Fitting a nanobody to a helical site on a gyrase subunit

This site mixes oily side chains, which favor burial, with charged and polar ones, which need hydrogen-bond partners once water is displaced. A binder has to satisfy both kinds on the same helical surface. The target is DNA gyrase/topoisomerase IV subunit A from Rhodococcus, possibly a single domain of it.

Target: MTSDQEQRLAILEAVQWAVDHPLDLVRIATDSDTESDAVSAIMRQSGLTEWQSEFCLSMPFRRLMRKNREQLAAELREVRKSMGQD

Starting nanobody: QVQLQESGGGTVQPGGSLKLSCSAAPELISNIIIMGWFRQAPGQEREFVAGIFWKSGYTYYADSVKGRFTISRDNAMNAVYLQMNSVKAEDTAVYYCAAAVVIENGGLFTYFEYWGQGTQVTVSS

This is the structural model for those sequences.
């Protein structure tokens, strides 16, 4: 089941993991021979789905900056509230 | 001007095939992470159907369409396609093309912000 709000939530959760684990993400990328290997490693460490893990590799690197944490938390809360999740 | 434009909708018999197209304005392309298809049947919430990561070509699908629908891209035409095979009555809906983009100002973490007008797909005998 994947509404557009569920897709938004899934993207925000991928960003949240990446912001919380920037060194792990970079290490995975530099240690992997292929995108498939990197995606699999992200999945194992994060519990994210395959496409969410692909998103972690595709998003702009600047999204990892610490300054984004408060806005990210606010957007997660907003999306969860709109979907009836707190 | 229109940022995303769908085409290819129509009436198709159960078990049949139909191909939808979506073209993206050139100015949008540089910021796209994912292009995707959503659909909405009367009285229901709009639901995700399929997505493609623009740069890598990685594709993913809602469980309800896996094995029946295929999303693809044409980089030269700035287009994405949805090949619908083995269609069922449940596939009747308005299909929307959408793009998830990086926005530098404001909505830092927004995703599917750009939407086409929609194209009707009707599965009937």
């Amino acid at each position: 089941m994947t509404s557009d709000q569920e897709q938004r939530l899934a993207i925000l959760e991928a960003v949240q993991w990446a912001v919380d684990h920037p060194l792990d993400l970079v290490r995975i990328a530099t240690d992997s021979d292929t995108e498939s290997d990197a995606v699999s490693a992200i999945m194992r460490q994060s519990g994210l789905t395959e496409w969410q893990s692909e998103f972690c590799l595709s998003m702009p690197f600047r999204r990892l900056m610490r300054k984004n944490r408060e806005q990210l938390a606010a957007e997660l809360r907003e999306v969860r509230k709109s979907m009836g999740q707190d | 001007q229109v940022q995303l434009q769908e085409s290819g909708g129509g009436t198709v018999q159960p078990g049949g095939s139909l191909k939808l197209s979506c073209s993206a304005a050139p100015e949008l392309i540089s910021n796209i992470i994912i292009m995707g298809w959503f659909r909405q049947a009367p009285g229901q919430e709009r639901e995700f159907v399929a997505g493609i990561f623009w740069k890598s070509g990685y594709t993913y699908y809602a469980d309800s369409v896996k094995g029946r629908f295929t999303i693809s891209r044409d980089n030269a035409m700035n287009a994405v396609y949805l090949q619908m095979n083995s269609v069922k009555a449940e596939d009747t809906a308005v299909y929307y093309c959408a793009a998830a983009v990086v926005i530098e100002n404001g909505g830092l973490f927004t995703y599917f912000e750009y939407w086409g007008q929609g194209t009707q797909v009707t599965v009937s005998s």

Every structure and every effect on binding here comes from computation, not experiment. Numbering runs sequentially along each chain, not by an antibody scheme. Each candidate is made from, and compared with, the best design so far, called the reference. All swaps are in the nanobody.

Q: Ile103, in CDR3, has no steady contact with the target. Is p.Ile103Thr expected to increase affinity?

A: No change is expected. Thr103 only grazes target Arg63, apparently too little to matter.

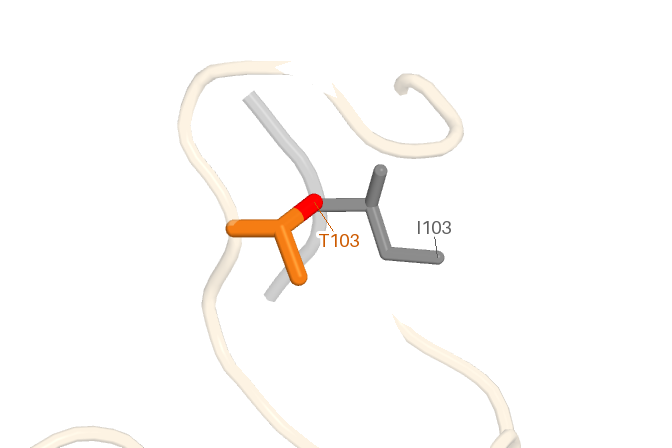
Close-up of p.Ile103Thr, with the old side chain gray and the new one orange; target residues, blue in these views, are too distant to appear here. Dashes in these pictures mark polar contacts in a single prediction; only those that persist from model to model count as bonds in the text.

Q: Its neighbor Glu104 also lacks a lasting contact. How does p.Glu104Asn rate for affinity: positive, negative or null?

A: Null, most likely. Asn104 finds no partner either, so the charge here seems unimportant.

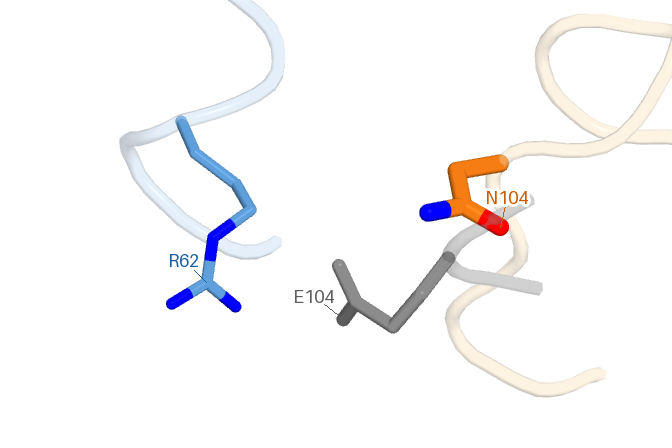
The p.Glu104Asn swap with target Arg62.

Q: Ile34, in CDR1, rests against target Phe55. Is the p.Ile34Phe candidate predicted to bind more tightly than the reference?

A: No, far more weakly, and the complex cannot be modelled with confidence. The ring may be too bulky for the space.

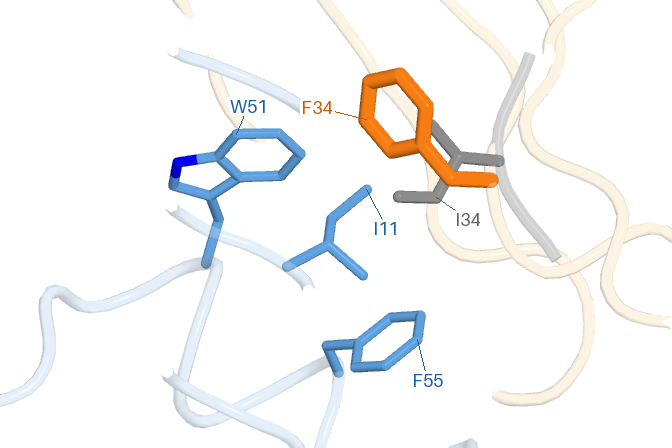
The p.Ile34Phe swap with target Ile11, Trp51 and Phe55.

Q: Phe53, in CDR2, packs against target Trp51, Glu54, Phe55 and Ser58. Phe109, in CDR3, touches target Leu12, Val15, Arg63, Asn68, Gln71, Leu72 and Glu75. Are p.Phe53Arg and p.Phe109Leu together expected to increase affinity?

A: No; a large decrease is expected, again without a reliable pose. Putting a charge against the target's aromatic rings could be costly, but the two effects cannot be separated.

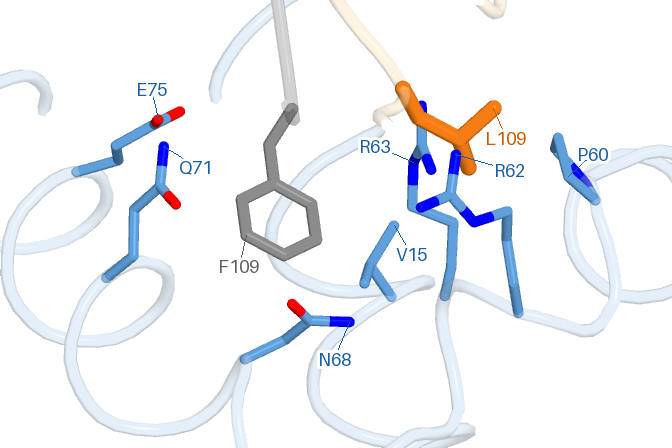
The p.Phe109Leu swap, laid onto the earlier pose, with target residues including Val15, Arg63 and Glu75.

Q: Ala100, in CDR3, makes no steady contact, while Phe109 has the broad footprint just described. How does p.Ala100Leu with p.Phe109Pro rate?

A: Positive, most likely, and this candidate becomes the reference. Leu100 reaches target Ile11 and Phe55, and Pro109 meets target Met59. The nanobody's Leu108 and Thr110 pick up target Val15 and Leu12, respectively. The loop seems to reseat and cover the oily surface better, though neither swap can be credited alone.

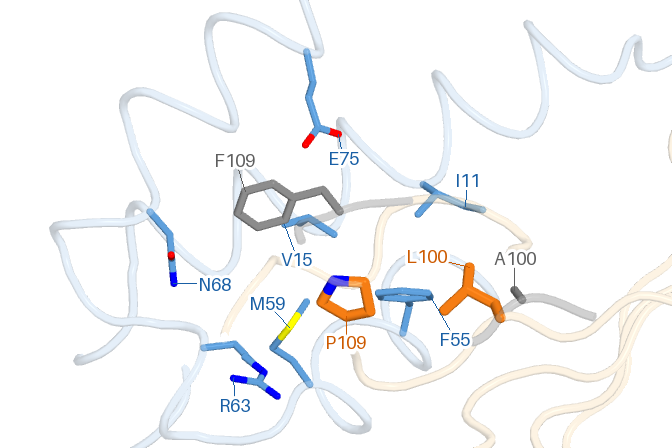
The p.Ala100Leu and p.Phe109Pro swaps with target residues including Ile11, Phe55 and Met59.

Q: In this reference, the backbone of Ile103 hydrogen-bonds to target Arg63. Is the p.Ile103Thr candidate predicted to bind more tightly?

A: Yes, and it is carried forward. Thr103 keeps the backbone bond and adds one from its hydroxyl to the same arginine. The swap made no predicted difference earlier, so its value probably depends on how the loop sits.

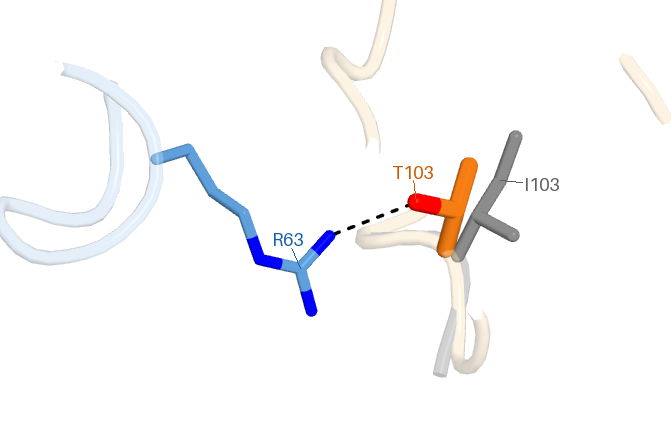
The p.Ile103Thr swap with target Arg63.

Q: Ile33, in CDR1, leans on target Phe55. Is p.Ile33Leu expected to increase affinity?

A: No change is expected, and the reference stays. Leu33 leaves Phe55 and merely brushes target Ser58 and Pro60, which suggests that the original contact is dispensable.

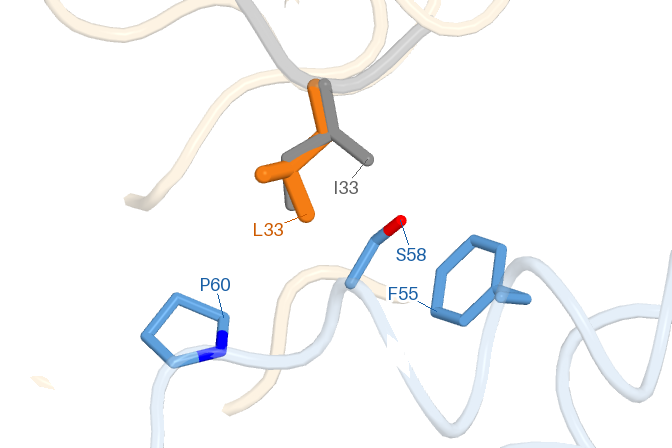
The p.Ile33Leu swap with target Phe55, Ser58 and Pro60.

Q: Tyr60, in CDR2, hydrogen-bonds to target Gln7 and packs against target Trp51. How does p.Tyr60Glu rate?

A: Negative, most likely. Glu60 still touches Trp51 but loses the bond to Gln7. New bonds from the nanobody's Tyr111 to target Asp4 apparently do not compensate.

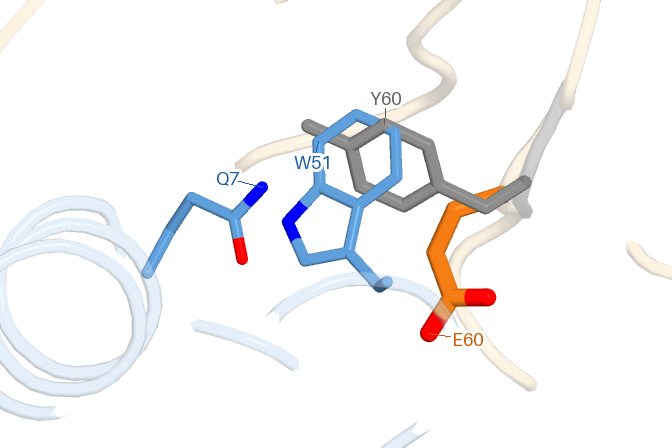
The p.Tyr60Glu swap with target Gln7 and Trp51.

Q: Val102, in CDR3, sits against target Pro60. Is the p.Val102Ser candidate predicted to bind more tightly?

A: No; modelled binding is weaker. Ser102 keeps that contact and bonds to target Arg63, but Thr103 loses its side-chain bond to that arginine. CDR3 backbone bonds to target Asn68 and Gln71 also vanish, so one new bond seems to cost several established ones.

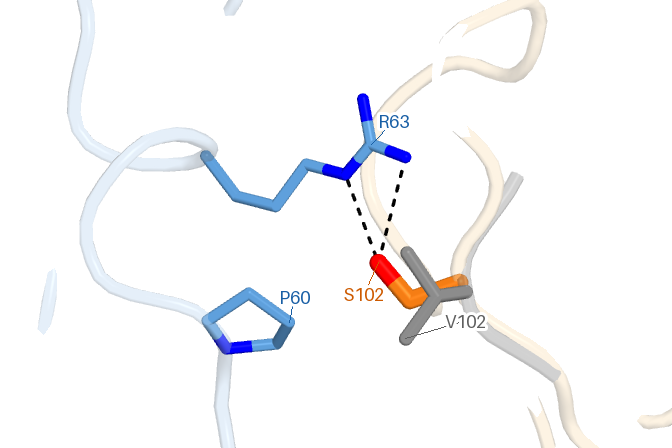
The p.Val102Ser swap with target Pro60 and Arg63.

Q: Ser56, in CDR2, hydrogen-bonds to target Glu54, and the backbone of Gly106, in CDR3, bonds to target Asn68. Are p.Ser56Ala and p.Gly106Tyr together expected to increase affinity?

A: No; a large decrease is expected. Ala56 has no hydroxyl for Glu54. Tyr106 keeps the Asn68 bond, adds a backbone bond to target Arg63, and packs against it and Arg62. The missing hydroxyl, strain from replacing glycine, or both could be responsible.

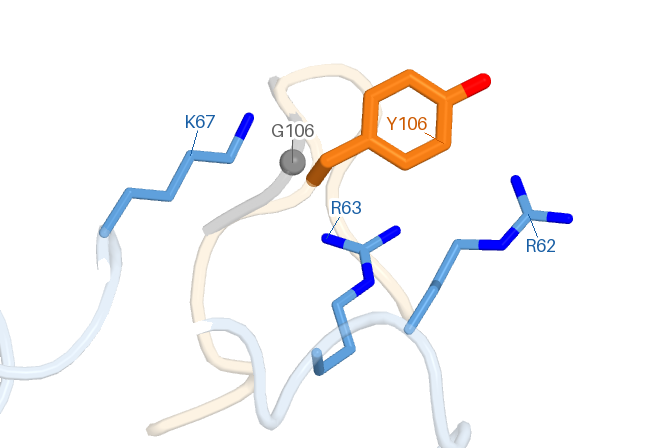
The p.Gly106Tyr swap with target Arg62, Arg63 and Lys67.

Q: Tyr60 still links target Gln7 and Trp51. How does p.Tyr60Asn rate?

A: Negative, most likely. Asn60 retains only the Trp51 contact. Since asparagine is neutral, charge alone is unlikely to explain the glutamate result.

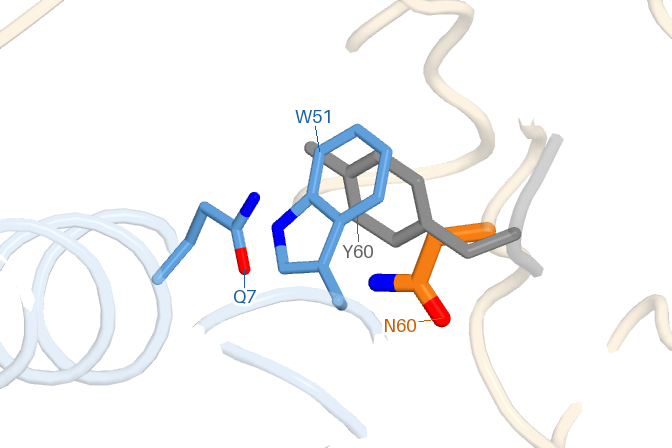
The p.Tyr60Asn swap with target Gln7 and Trp51.

Q: Phe53 covers target Trp51, Glu54, Phe55 and Ser58, while Leu100 touches target Ile11 and Phe55. Is a candidate with p.Phe53Met and p.Leu100Ile predicted to bind more tightly?

A: No; modelled binding is far weaker. Ile100 keeps both partners, whereas Met53 retains only Glu54. That points to the lost aromatic packing, although neither swap is tested alone.

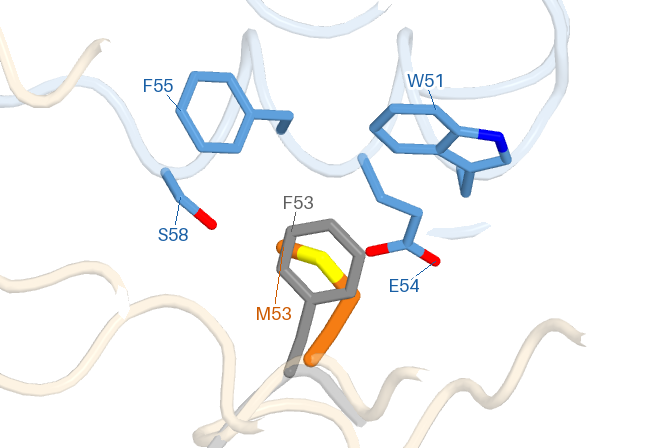
The p.Phe53Met swap with target Trp51, Glu54, Phe55 and Ser58.

Q: Ile33 touches only target Phe55. Is p.Ile33Trp expected to increase affinity?

A: No; a decrease is expected. Trp33 spreads over target Phe55, Ser58, Met59 and Pro60, and hydrogen-bonds to that serine. However, the nanobody's Leu100 loses both its partners and Phe53 loses target Trp51. The large ring probably pushes more useful contacts apart.

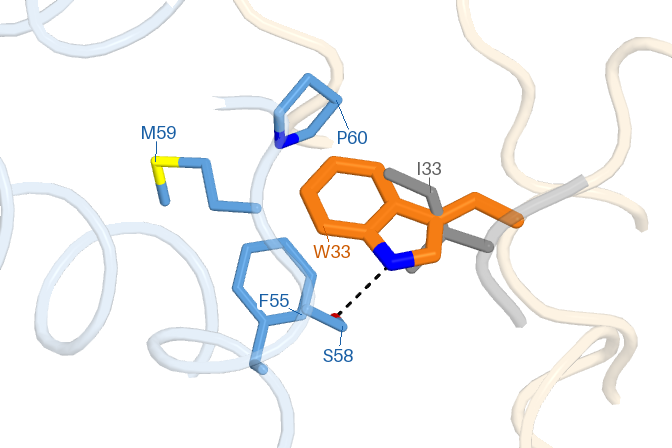
The p.Ile33Trp swap with target Phe55, Ser58, Met59 and Pro60.

Q: Leu108, in CDR3, packs against target Val15, Val19, Arg63 and Asn68, and its backbone bonds to target Gln71. How does p.Leu108Tyr rate?

A: Negative, most likely. Tyr108 reaches target Leu72 and bonds to the backbone of target Met65, but gives up Arg63 and Gln71. Thr103 also loses its side-chain bond to Arg63, suggesting that the longer residue shifts the loop.

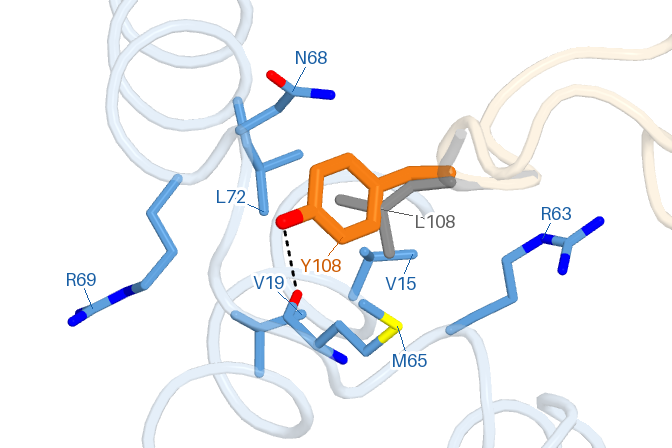
The p.Leu108Tyr swap with target residues including Val15, Val19, Met65 and Leu72.

Q: Tyr58, in CDR2, hydrogen-bonds to target Glu50 and packs against it, Trp51 and Glu54. Is the p.Tyr58Ser candidate predicted to bind more tightly?

A: Yes, and it becomes the reference. The new serine gives up those contacts and hydrogen-bonds to target Glu54, as the nanobody's Ser56 does. A short hydroxyl side chain may suit this acidic spot better than a ring that covers its charges.

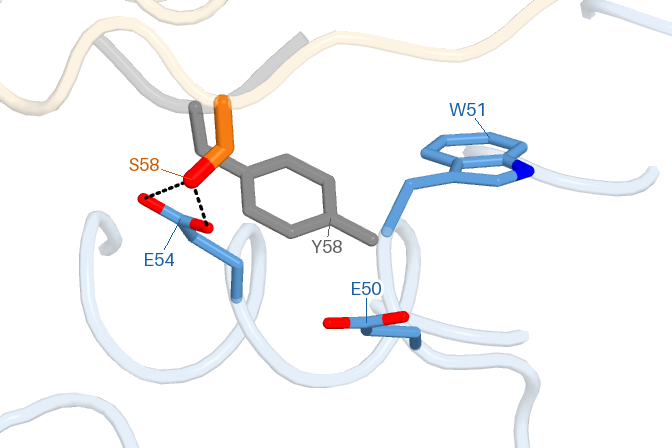
The p.Tyr58Ser swap with target Glu50, Trp51 and Glu54.

Q: Thr110, in CDR3, touches target Leu12, Val15 and Glu75, and hydrogen-bonds to the glutamate. Is p.Thr110Phe expected to increase affinity?

A: No; a large decrease is expected. Phe110 adds packing against target Ile11 and Phe55 but abandons Glu75. The nanobody's Leu108 loses target Val15 and Val19, and Gly106 loses its bond to target Asn68. The ring likely dislodges the loop.

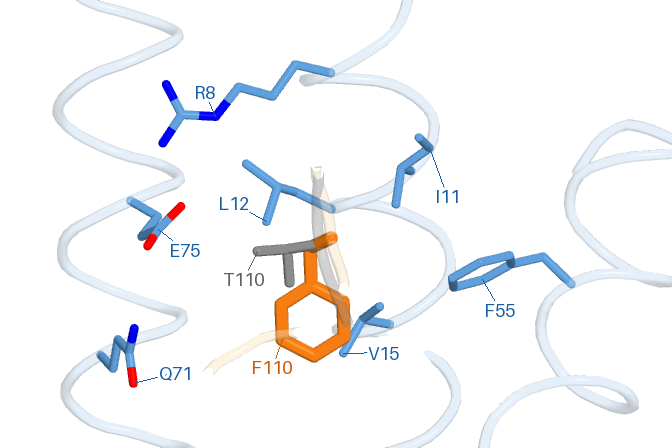
The p.Thr110Phe swap with target residues including Ile11, Leu12, Val15, Phe55 and Glu75.

Q: Tyr60 continues to bridge target Gln7 and Trp51. How does p.Tyr60Leu rate?

A: Negative, most likely. Leu60 touches Trp51 but offers Gln7 no bond. Acidic, neutral polar and oily replacements all lose that link, so tyrosine's long reach and hydroxyl probably matter together.

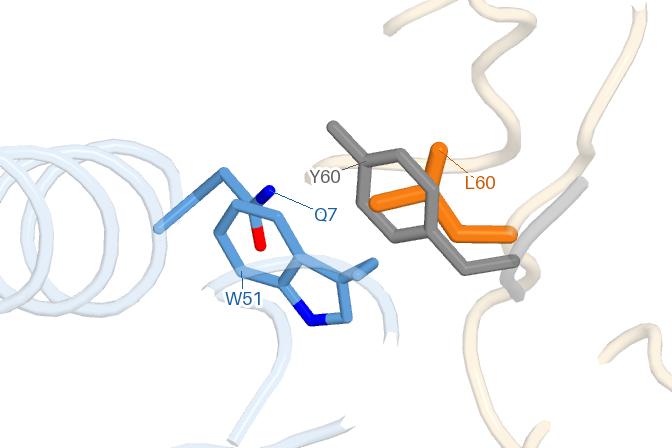
The p.Tyr60Leu swap with target Gln7 and Trp51.

The best design overall carries p.Tyr58Ser, p.Ala100Leu, p.Ile103Thr and p.Phe109Pro. It is predicted to bind far better than the starting nanobody, with moderate confidence in the modelled interface.

Final nanobody: QVQLQESGGGTVQPGGSLKLSCSAAPELISNIIIMGWFRQAPGQEREFVAGIFWKSGSTYYADSVKGRFTISRDNAMNAVYLQMNSVKAEDTAVYYCAALVVTENGGLPTYFEYWGQGTQVTVSS

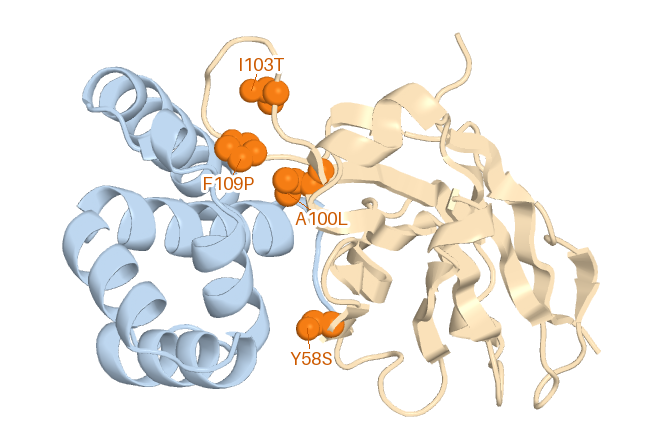
The whole final complex, with the target pale blue, the nanobody pale orange and the changed side chains as orange spheres.

For the oily part of this target, the predictions favor closely fitted nonpolar side chains on the nanobody. Phe53 and Ile34 meet the aromatic patch around target Phe55, Leu100 spans target Ile11 and Phe55, and Leu108 covers target Val15 and Val19. Val102 and Pro109 rest on target Pro60 and Met59, respectively.

For the polar part, they favor well-placed hydroxyls: nanobody Ser56 and Ser58 for target Glu54, Thr103 for target Arg63, Thr110 for target Glu75, and Tyr60 for target Gln7. The framework's Arg46 keeps a salt bridge to target Asp4 throughout the designs carried forward, though no swap tests it.

The predictions argue against large rings at nanobody positions 33, 34, 108 and 110, against replacing Tyr60 and, less certainly, against replacing Phe53. A new contact appears to help only when it does not cost more valuable ones nearby.